# A helical minibinder on the aromatic loops of a sagatoxin-like protein

The surface covered by the binder was a cluster of loops rich in aromatic side chains, bordered by a tyrosine-bearing helix and a pair of arginines. It belonged to a DELTA-sagatoxin-Srs1a-like protein from Perciformes, and the binder was a helical miniprotein of 86 residues. All structures and binding effects here were model predictions, and experiments might show something different.

Target sequence: QGRDFISPSMPLESVLALNPSLSLALPHTSHCSINITNEGSTYDFGSPCAYMVSGVCTEPLPPLMESNSTGSALFTKTPHTARGAVGVFTYDLINKSTKNTTGKIAVMFSVPYDYNWFYNLYAVGIFDKSQACNYDLYRLMYYDSNGNFVRGNASGPSLTHTDGQVTIMATMSDSCQPIMKVVVKDN

Starting binder: MDIQARLREVMAIFADPGYSKEELVAVFRENAELFRQVFAAQFRAKGEDPDDDEIDEMMVNFGLSIENRPDKMRRLFRQALALLEQ

Predicted structure:
């Protein structure tokens, strides 16, 4: 009684019956917690940039990550919306000896607002230093494939990607408030 | 065609343990426009306008959920169909 009824006027109301069942994880907030570690000795990570497709960055990326340091960041969904915590961030790879930027690491995350029906997706990669941190990078890492990144989901195996500079490894917990651990080390 | 009738038909397929994961993926792809409309309704239910790019992402993600968690998806569809039938 009163829980669910169908009006004759509703293709839309019939599809909304699916929607309420899917959205039972009310009052909690989706977020993506980042734990990133620079395990190498050759590069510092600098000039961070984050581009949010949806949600906000509530704890910013550290401006500089030297060798053997760990940093954290937090990306949180906008409350009461049909949108999750979704975006991409980059760090410049700065060679410690030359002080030159020789590339970028990139991390894409997609934590949907409703974990019951949807999956946490993520990707990690190593790009040319000229790669902009923008919507196009996000779409590339979400939809496409090339030799610069790998993509997976939180229920799958960990990600590993290697180029001539570094190896980037990542895992993401399979929850509505995942922790993504990212480790970068020298080749 | 009647969106309600098609949605009930598709939900019954997903709820039926006799269909393989591969068959469910095929049904999802065959009914892509139906599912896009379902996902667009989620935005309108929260007072927002649909965004095609976000719906594209939901379509990709939902397909992966079917592929990786078919038993959970069957359970969710069975529950949703039961609520719709009340």
């Amino acid at each position: 009684q009163g829980r669910d009824f169908i009006s004759p006027s509703m293709p839309l109301e019939s599809v909304l019956a699916l929607n309420p069942s899917l959205s039972l994880a009310l009052p909690h907030t989706s977020h993506c917690s980042i734990n990133i570690t620079n395990e190498g000795s050759t590069y510092d990570f600098g000039s961070p940039c984050a581009y949010m497709v949806s949600g906000v960055c509530t704890e910013p990326l550290p401006p500089l990550m030297e060798s053997n340091s760990t940093g954290s960041a937090l990306f949180t969904k906008t409350p009461h919306t049909a949108r999750g915590a979704v975006g991409v961030f980059t760090y410049d790879l700065i060679n410690k000896s030359t002080k030159n930027t020789t590339g970028k690491i990139a991390v894409m995350f997609s934590v949907p607002y409703d974990y019951n029906w949807f999956y946490n997706l993520y990707a990690v990669g190593i790009f040319d230093k000229s790669q902009a941190c923008n919507y196009d990078l996000y779409r590339l890492m979400y939809y496409d494939s090339n030799g610069n990144f790998v993509r997976g989901n939180a229920s799958g195996p960990s990600l590993t990607h290697t180029d001539g500079q570094v190896t980037i490894m990542a895992t993401m917990s399979d929850s509505c408030q995942p922790i993504m651990k990212v480790v970068v080390k020298d080749n | 065609m009647d969106i309600q009738a098609r949605l009930r038909e598709v939900m019954a397929i997903f709820a039926d343990p006799g269909y393989s994961k591969e068959e469910l993926v095929a049904v999802f792809r065959e009914n892509a426009e139906l599912f896009r409309q379902v996902f667009a309704a989620q935005f309108r239910a929260k007072g927002e306008d649909p965004d095609d790019d976000e719906i594209d992402e939901m379509m990709v993600n939902f397909g992966l959920s079917i592929e990786n968690r078919p038993d959970k998806m069957r359970r969710l569809f069975r529950q949703a169909l039961a609520l719709l039938e009340q």

At the start, the binder's helix 3 ran across target Tyr138, Tyr142 and Tyr143 to the loop carrying Trp117, Phe118 and Tyr119. Helices 2 and 4 approached that same loop, while acidic binder residues paired with target Arg83 and Arg139. Each step was built on the best design so far and compared with it.

## The acidic loop and its neighboring helices

We began with E48K and D49N, which together were predicted to impair binding. In the loop after helix 2, binder Glu48 had rested against target Thr81 and formed a salt bridge with Arg83, which binder Asp49 only grazed. The variant had no reliable placement on the target. Losing negative charge and adding a lysine beside an arginine was plausibly costly, though the substitutions could not be judged separately.

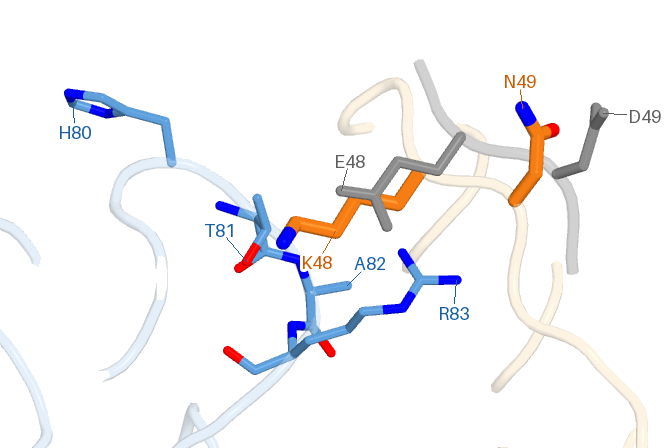
E48K and D49N, laid onto the earlier pose near target Thr81, Ala82 and Arg83, with old side chains gray, new ones orange and target residues blue. The close-ups each come from a single predicted structure, whose polar contacts are dashed; the discussion ignores those that don't recur across predictions.

Q42M, in helix 2, was predicted to stabilize the complex. Binder Gln42 had only brushed target Leu22, Ala82 and Phe118, whereas methionine lay against Asn19. The binder shifted, and its Leu76 reached target Asn116. A flexible, nonpolar side chain may have suited these largely hydrophobic surroundings better than an amide. We carried Q42M forward.

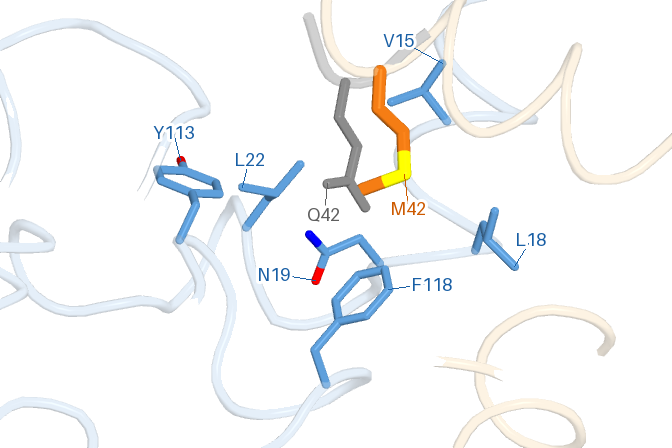
Q42M near target Leu18, Asn19, Leu22 and Phe118.

With M58Y, in helix 3, the design was expected to be a much weaker binder. Binder Met58 had leaned on target Phe118, and with tyrosine no dependable pose emerged. The rigid ring and its hydroxyl probably could not fit where methionine had bent into place.

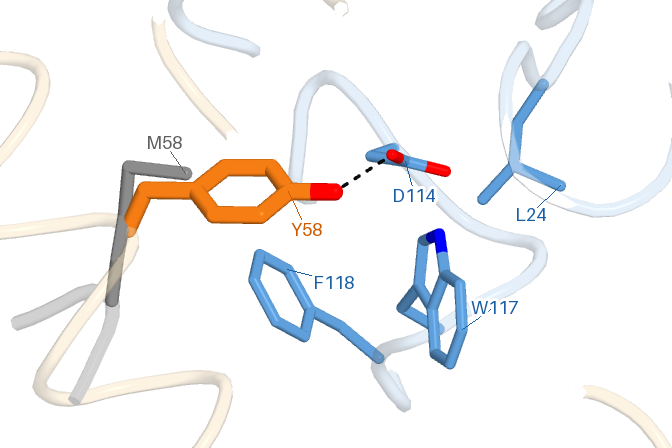
M58Y near target Leu24, Trp117 and Phe118.

## The flanks of target Trp117

The helix 4 pair L76V and E85R was computed to be favorable. Binder Leu76 had touched target Asn116 and Trp117, and the shorter valine kept only Asn116. Meanwhile binder Val38, Phe39 and Met42 all gained contact with Trp117. Trimming the leucine may have let helix 2 close around the tryptophan, but E85R could also have contributed, although position 85 had no lasting target contact in either form. Both substitutions joined Q42M in the best design so far.

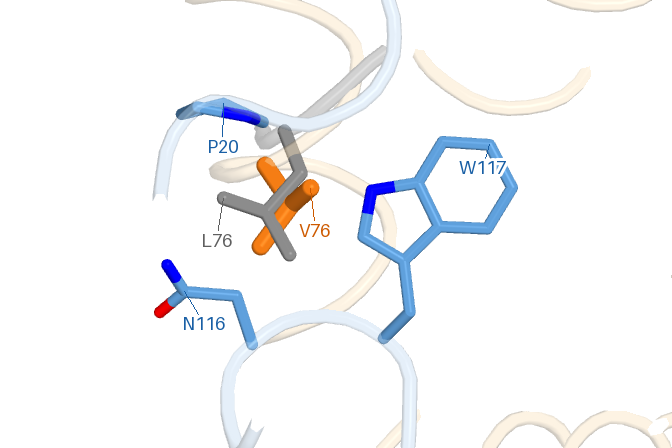
L76V near target Pro20, Asn116 and Trp117.

Combining E48H with L83M was predicted to destabilize the complex. Binder Glu48 had by now added a hydrogen bond to the backbone of target Ala82. Histidine merely rested on Ala82, giving up that bond and the Arg83 salt bridge. In helix 4, binder Met83 reached target Asn19 and Pro20, where leucine had made no consistent contact. The pose moved, and binder Val38 and Ser65 lost hold of target Trp117. The new contacts apparently did not repay these losses.

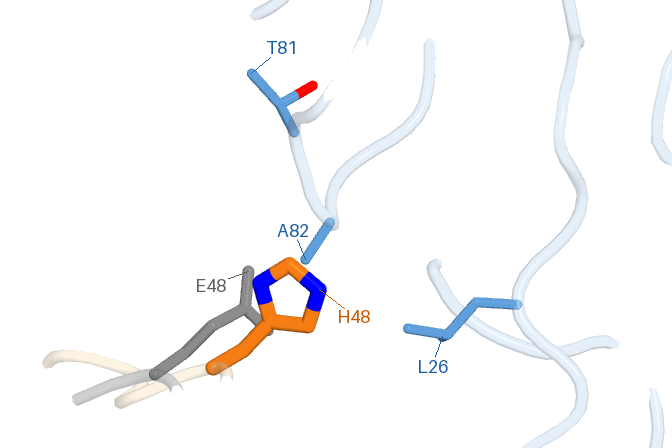
E48H near target Leu26, Thr81 and Ala82, with the old binder laid onto the new pose.

## Along the target loop from Asn116 to Tyr119

S65Q was predicted to impair binding severely. From helix 3, binder Ser65 had hydrogen-bonded to the backbone of target Trp117. Glutamine lay against Tyr119 instead, and binder Asn68 lost its contact with that ring. Although also polar, glutamine was probably too long for a bond made at such close range.

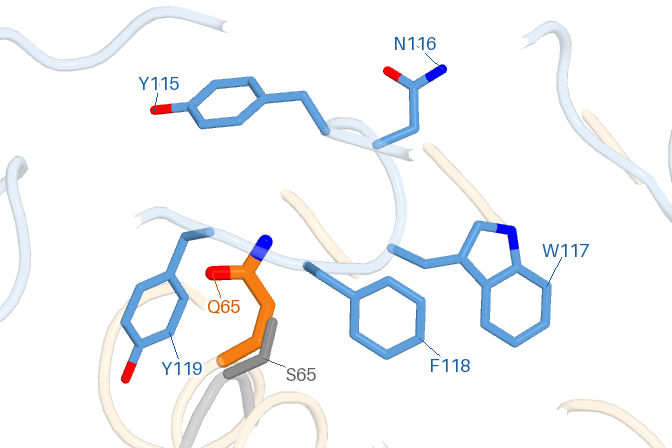
S65Q beside target Trp117, Phe118 and Tyr119.

One helical turn along, N68E was computed to be strongly unfavorable. Both asparagine and glutamate sat against target Tyr119, so the contacts did not explain the result. Placing a negative charge by the ring without a partner was one possible cost.

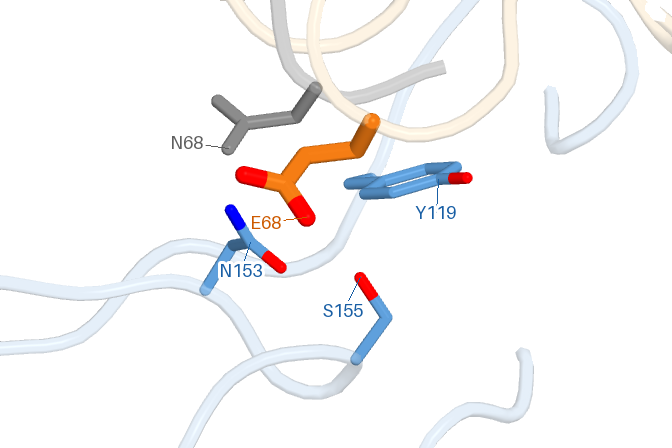
N68E near target Tyr119, Asn153 and Ser155.

V38S, in helix 2, was expected to give a far weaker binder. Binder Val38 had lain against target Trp117, while serine touched Leu18. Binder Phe39 and Met42 also lost Trp117, although Val76 moved onto it and Arg69 gained a hydrogen bond to the backbone of target Tyr115. A small polar residue seemed unable to sustain the hydrophobic cover that helix 2 gave the tryptophan.

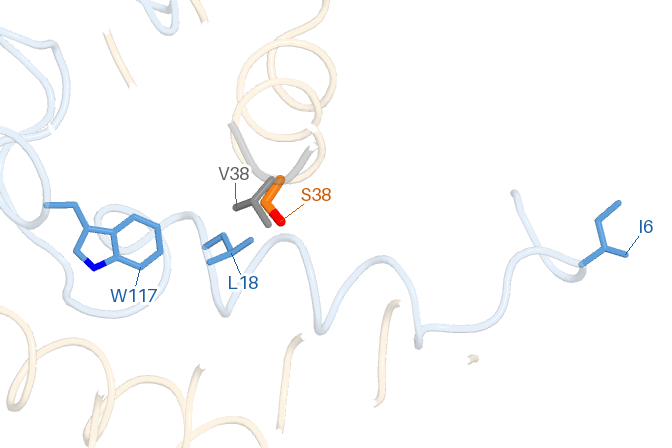
V38S near target Ile6, Leu18 and Trp117.

F43Y together with S65Y was predicted to destabilize the complex greatly. Binder Phe43, in helix 2, had rested on target Ala82 and Arg83, and binder Ser65 had bonded to the target's Trp117 backbone. The model could not place the variant with confidence, and either tyrosine might have been responsible.

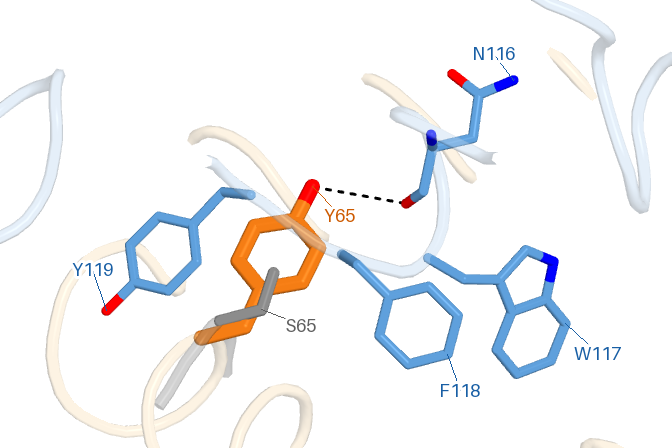
S65Y beside target Asn116, Trp117, Phe118 and Tyr119.

S65F alone was computed to be highly unfavorable. Phenylalanine could not replace the serine's hydrogen bond to target Trp117, and the pose was again uncertain. With glutamine and tyrosine, this suggested that binder position 65 had room only for a small side chain.

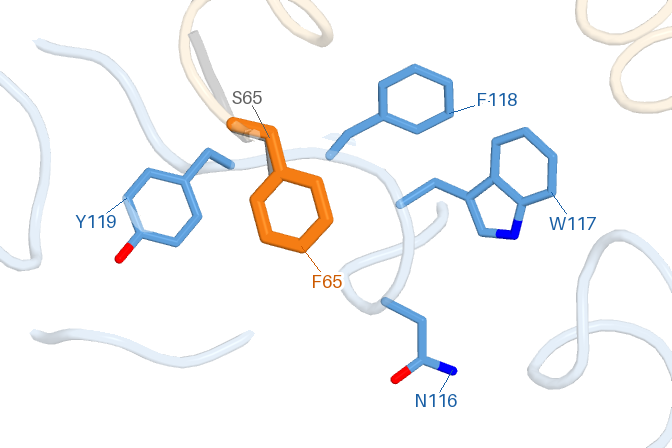
S65F laid onto the earlier pose beside target Trp117, Phe118 and Tyr119.

## Helices 2 and 3 across the target's rings

The pair F39A and E54K was predicted to impair binding heavily. Binder Phe39 had covered target Trp117 and Phe118, and binder Glu54, in helix 3, had formed a salt bridge with target Arg83. No trustworthy pose remained. Removing the ring and reversing the charge were both plausible causes.

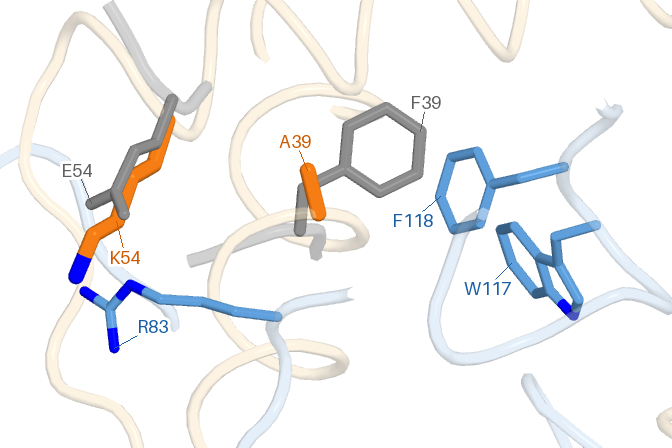
F39A and E54K laid onto the earlier pose near target Arg83, Trp117 and Phe118.

E33S was predicted to leave binding essentially unchanged. Neither side chain at this helix 2 position engaged the target consistently, which fitted the neutral result. Binder Arg69 gained a hydrogen bond to the backbone of target Tyr115, but we did not keep the substitution.

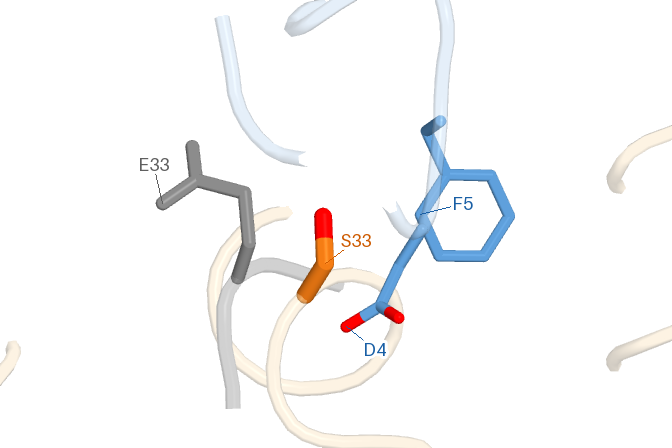
E33S with target Asp4 and Phe5.

N61K was expected to make a weaker binder. In helix 3, binder Asn61 had touched target Phe118 and hydrogen-bonded to the backbone of Tyr119. Lysine kept Phe118 but traded that bond for one to Tyr138 and a contact with Tyr142. Binder Glu57 no longer lay against target Tyr142, and binder Leu64 lost target Leu121. The long, charged side chain may have crowded its neighbors.

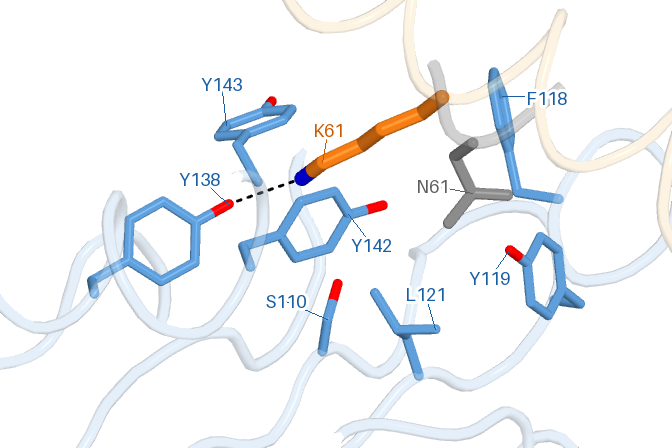
N61K among target Phe118, Tyr119, Leu121, Tyr138 and Tyr142.

F39M was computed to be very unfavorable. Methionine still touched target Trp117 and Phe118, though binder Asn68 lost target Tyr119. These contacts hardly explained so large an effect, but a flat, rigid ring may have fitted the target's aromatics more closely than a flexible chain.

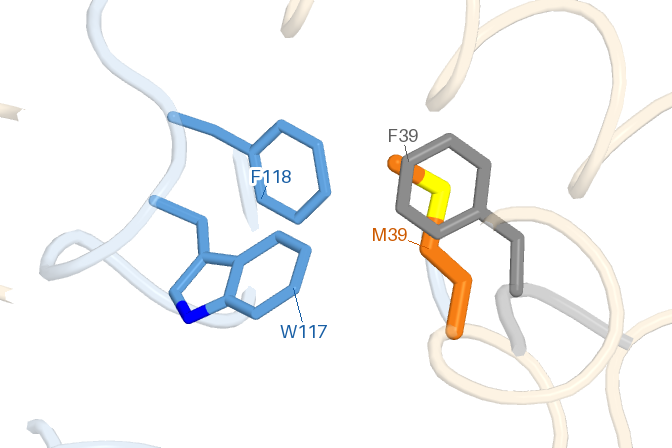
F39M against target Trp117 and Phe118.

## The target's Arg83 edge and the binder's helix 3

The same exchange a turn away, F43M, was computed to be about neutral and was not retained. Binder residue 43 left target Ala82 and Arg83 for Tyr113, and the pose shifted. Binder Glu48 lost its salt bridge, while binder Met42 reached target Leu16 and binder Lys46 hydrogen-bonded to target Ser23. These gains may have offset the losses.

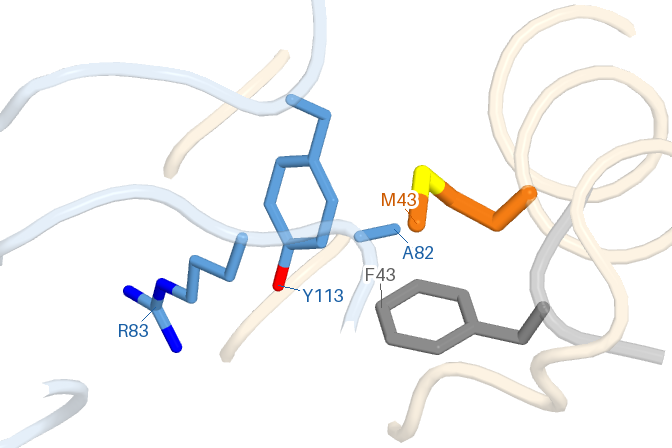
F43M near target Ala82, Arg83 and Tyr113.

E48N was predicted to destabilize the complex. Asparagine only skimmed target Thr81 and Tyr113, losing the glutamate's bonds to Ala82 and Arg83. In the shifted pose, binder Glu57 paired with target Arg83 instead, but binder Val38 left target Trp117. This single substitution supported a preference for glutamate at position 48, probably for both its reach and its charge.

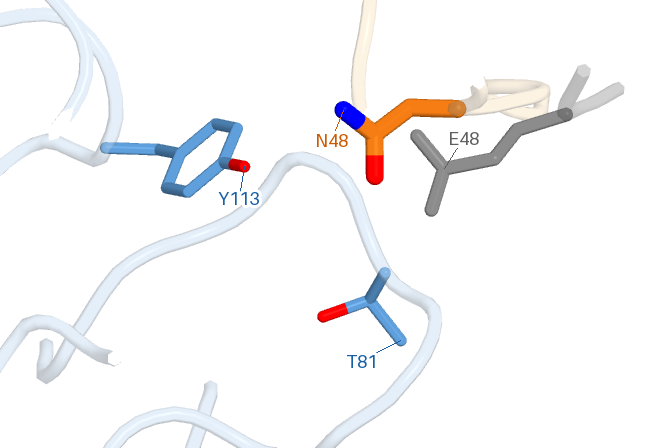
E48N near target Thr81 and Tyr113, with the old binder laid onto the new pose.

M59V, in helix 3, was predicted to improve binding greatly. Neither methionine nor valine held a stable contact with the target, yet the pose changed. Binder Asn61 gained a hydrogen bond to target Tyr142, binder Ser65 gained one to the backbone of target Tyr119, and binder Asn68 reached target Ser155. The effect was presumably indirect, perhaps through a change in how helix 3 sat within the binder. We kept M59V.

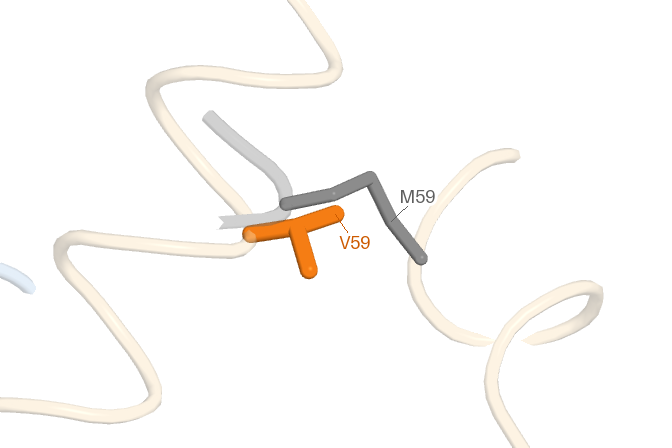
M59V, with no target residue close enough to be drawn.

## The whole interface

The best design overall carried Q42M, M59V, L76V and E85R. It had a confidently modelled interface and was expected to be a much stronger binder than the starting design.

Final binder: MDIQARLREVMAIFADPGYSKEELVAVFRENAELFRQVFAAMFRAKGEDPDDDEIDEMVVNFGLSIENRPDKMRRVFRQALALLRQ

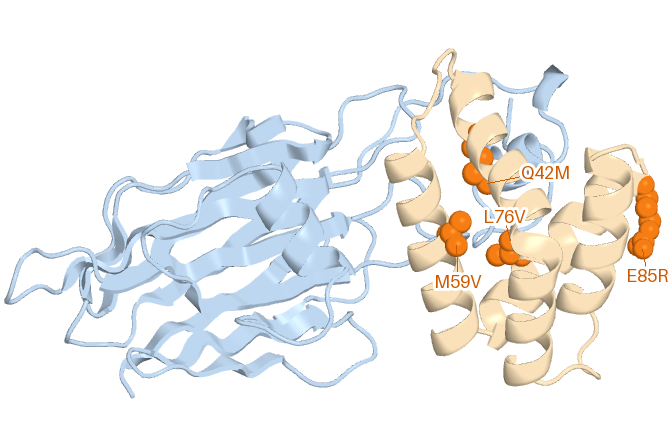
The final complex, with the target pale blue, the binder pale orange and the side chains that differ from the start as orange spheres.

The predictions favored a hydrophobic cradle around target Trp117 and Phe118, formed by binder Val38, Phe39, Met42, Met58, Phe62 and Phe77. Shape appeared to matter, with a ring preferred at 39, methionine over tyrosine at 58, and valine over serine at 38. Along the target's Tyr119 loop, they favored compact, neutral polar residues at binder positions 61, 65 and 68, with Ser65 bonding to the target backbone.

At the charged edge, binder Glu48 and Glu54 paired with target Arg83, and binder Asp53 with target Arg139, while binder Glu57 lay among the target's helical tyrosines. Of these, only Glu48 was tested alone. Binder positions 33 and 43 tolerated serine and methionine respectively, and valine at 59 showed that a residue without target contacts could matter greatly.

Above all, the predictions argued against bulk at binder position 65, charge at 61 or 68, lysines facing target Arg83, and any thinning of the cover over target Trp117.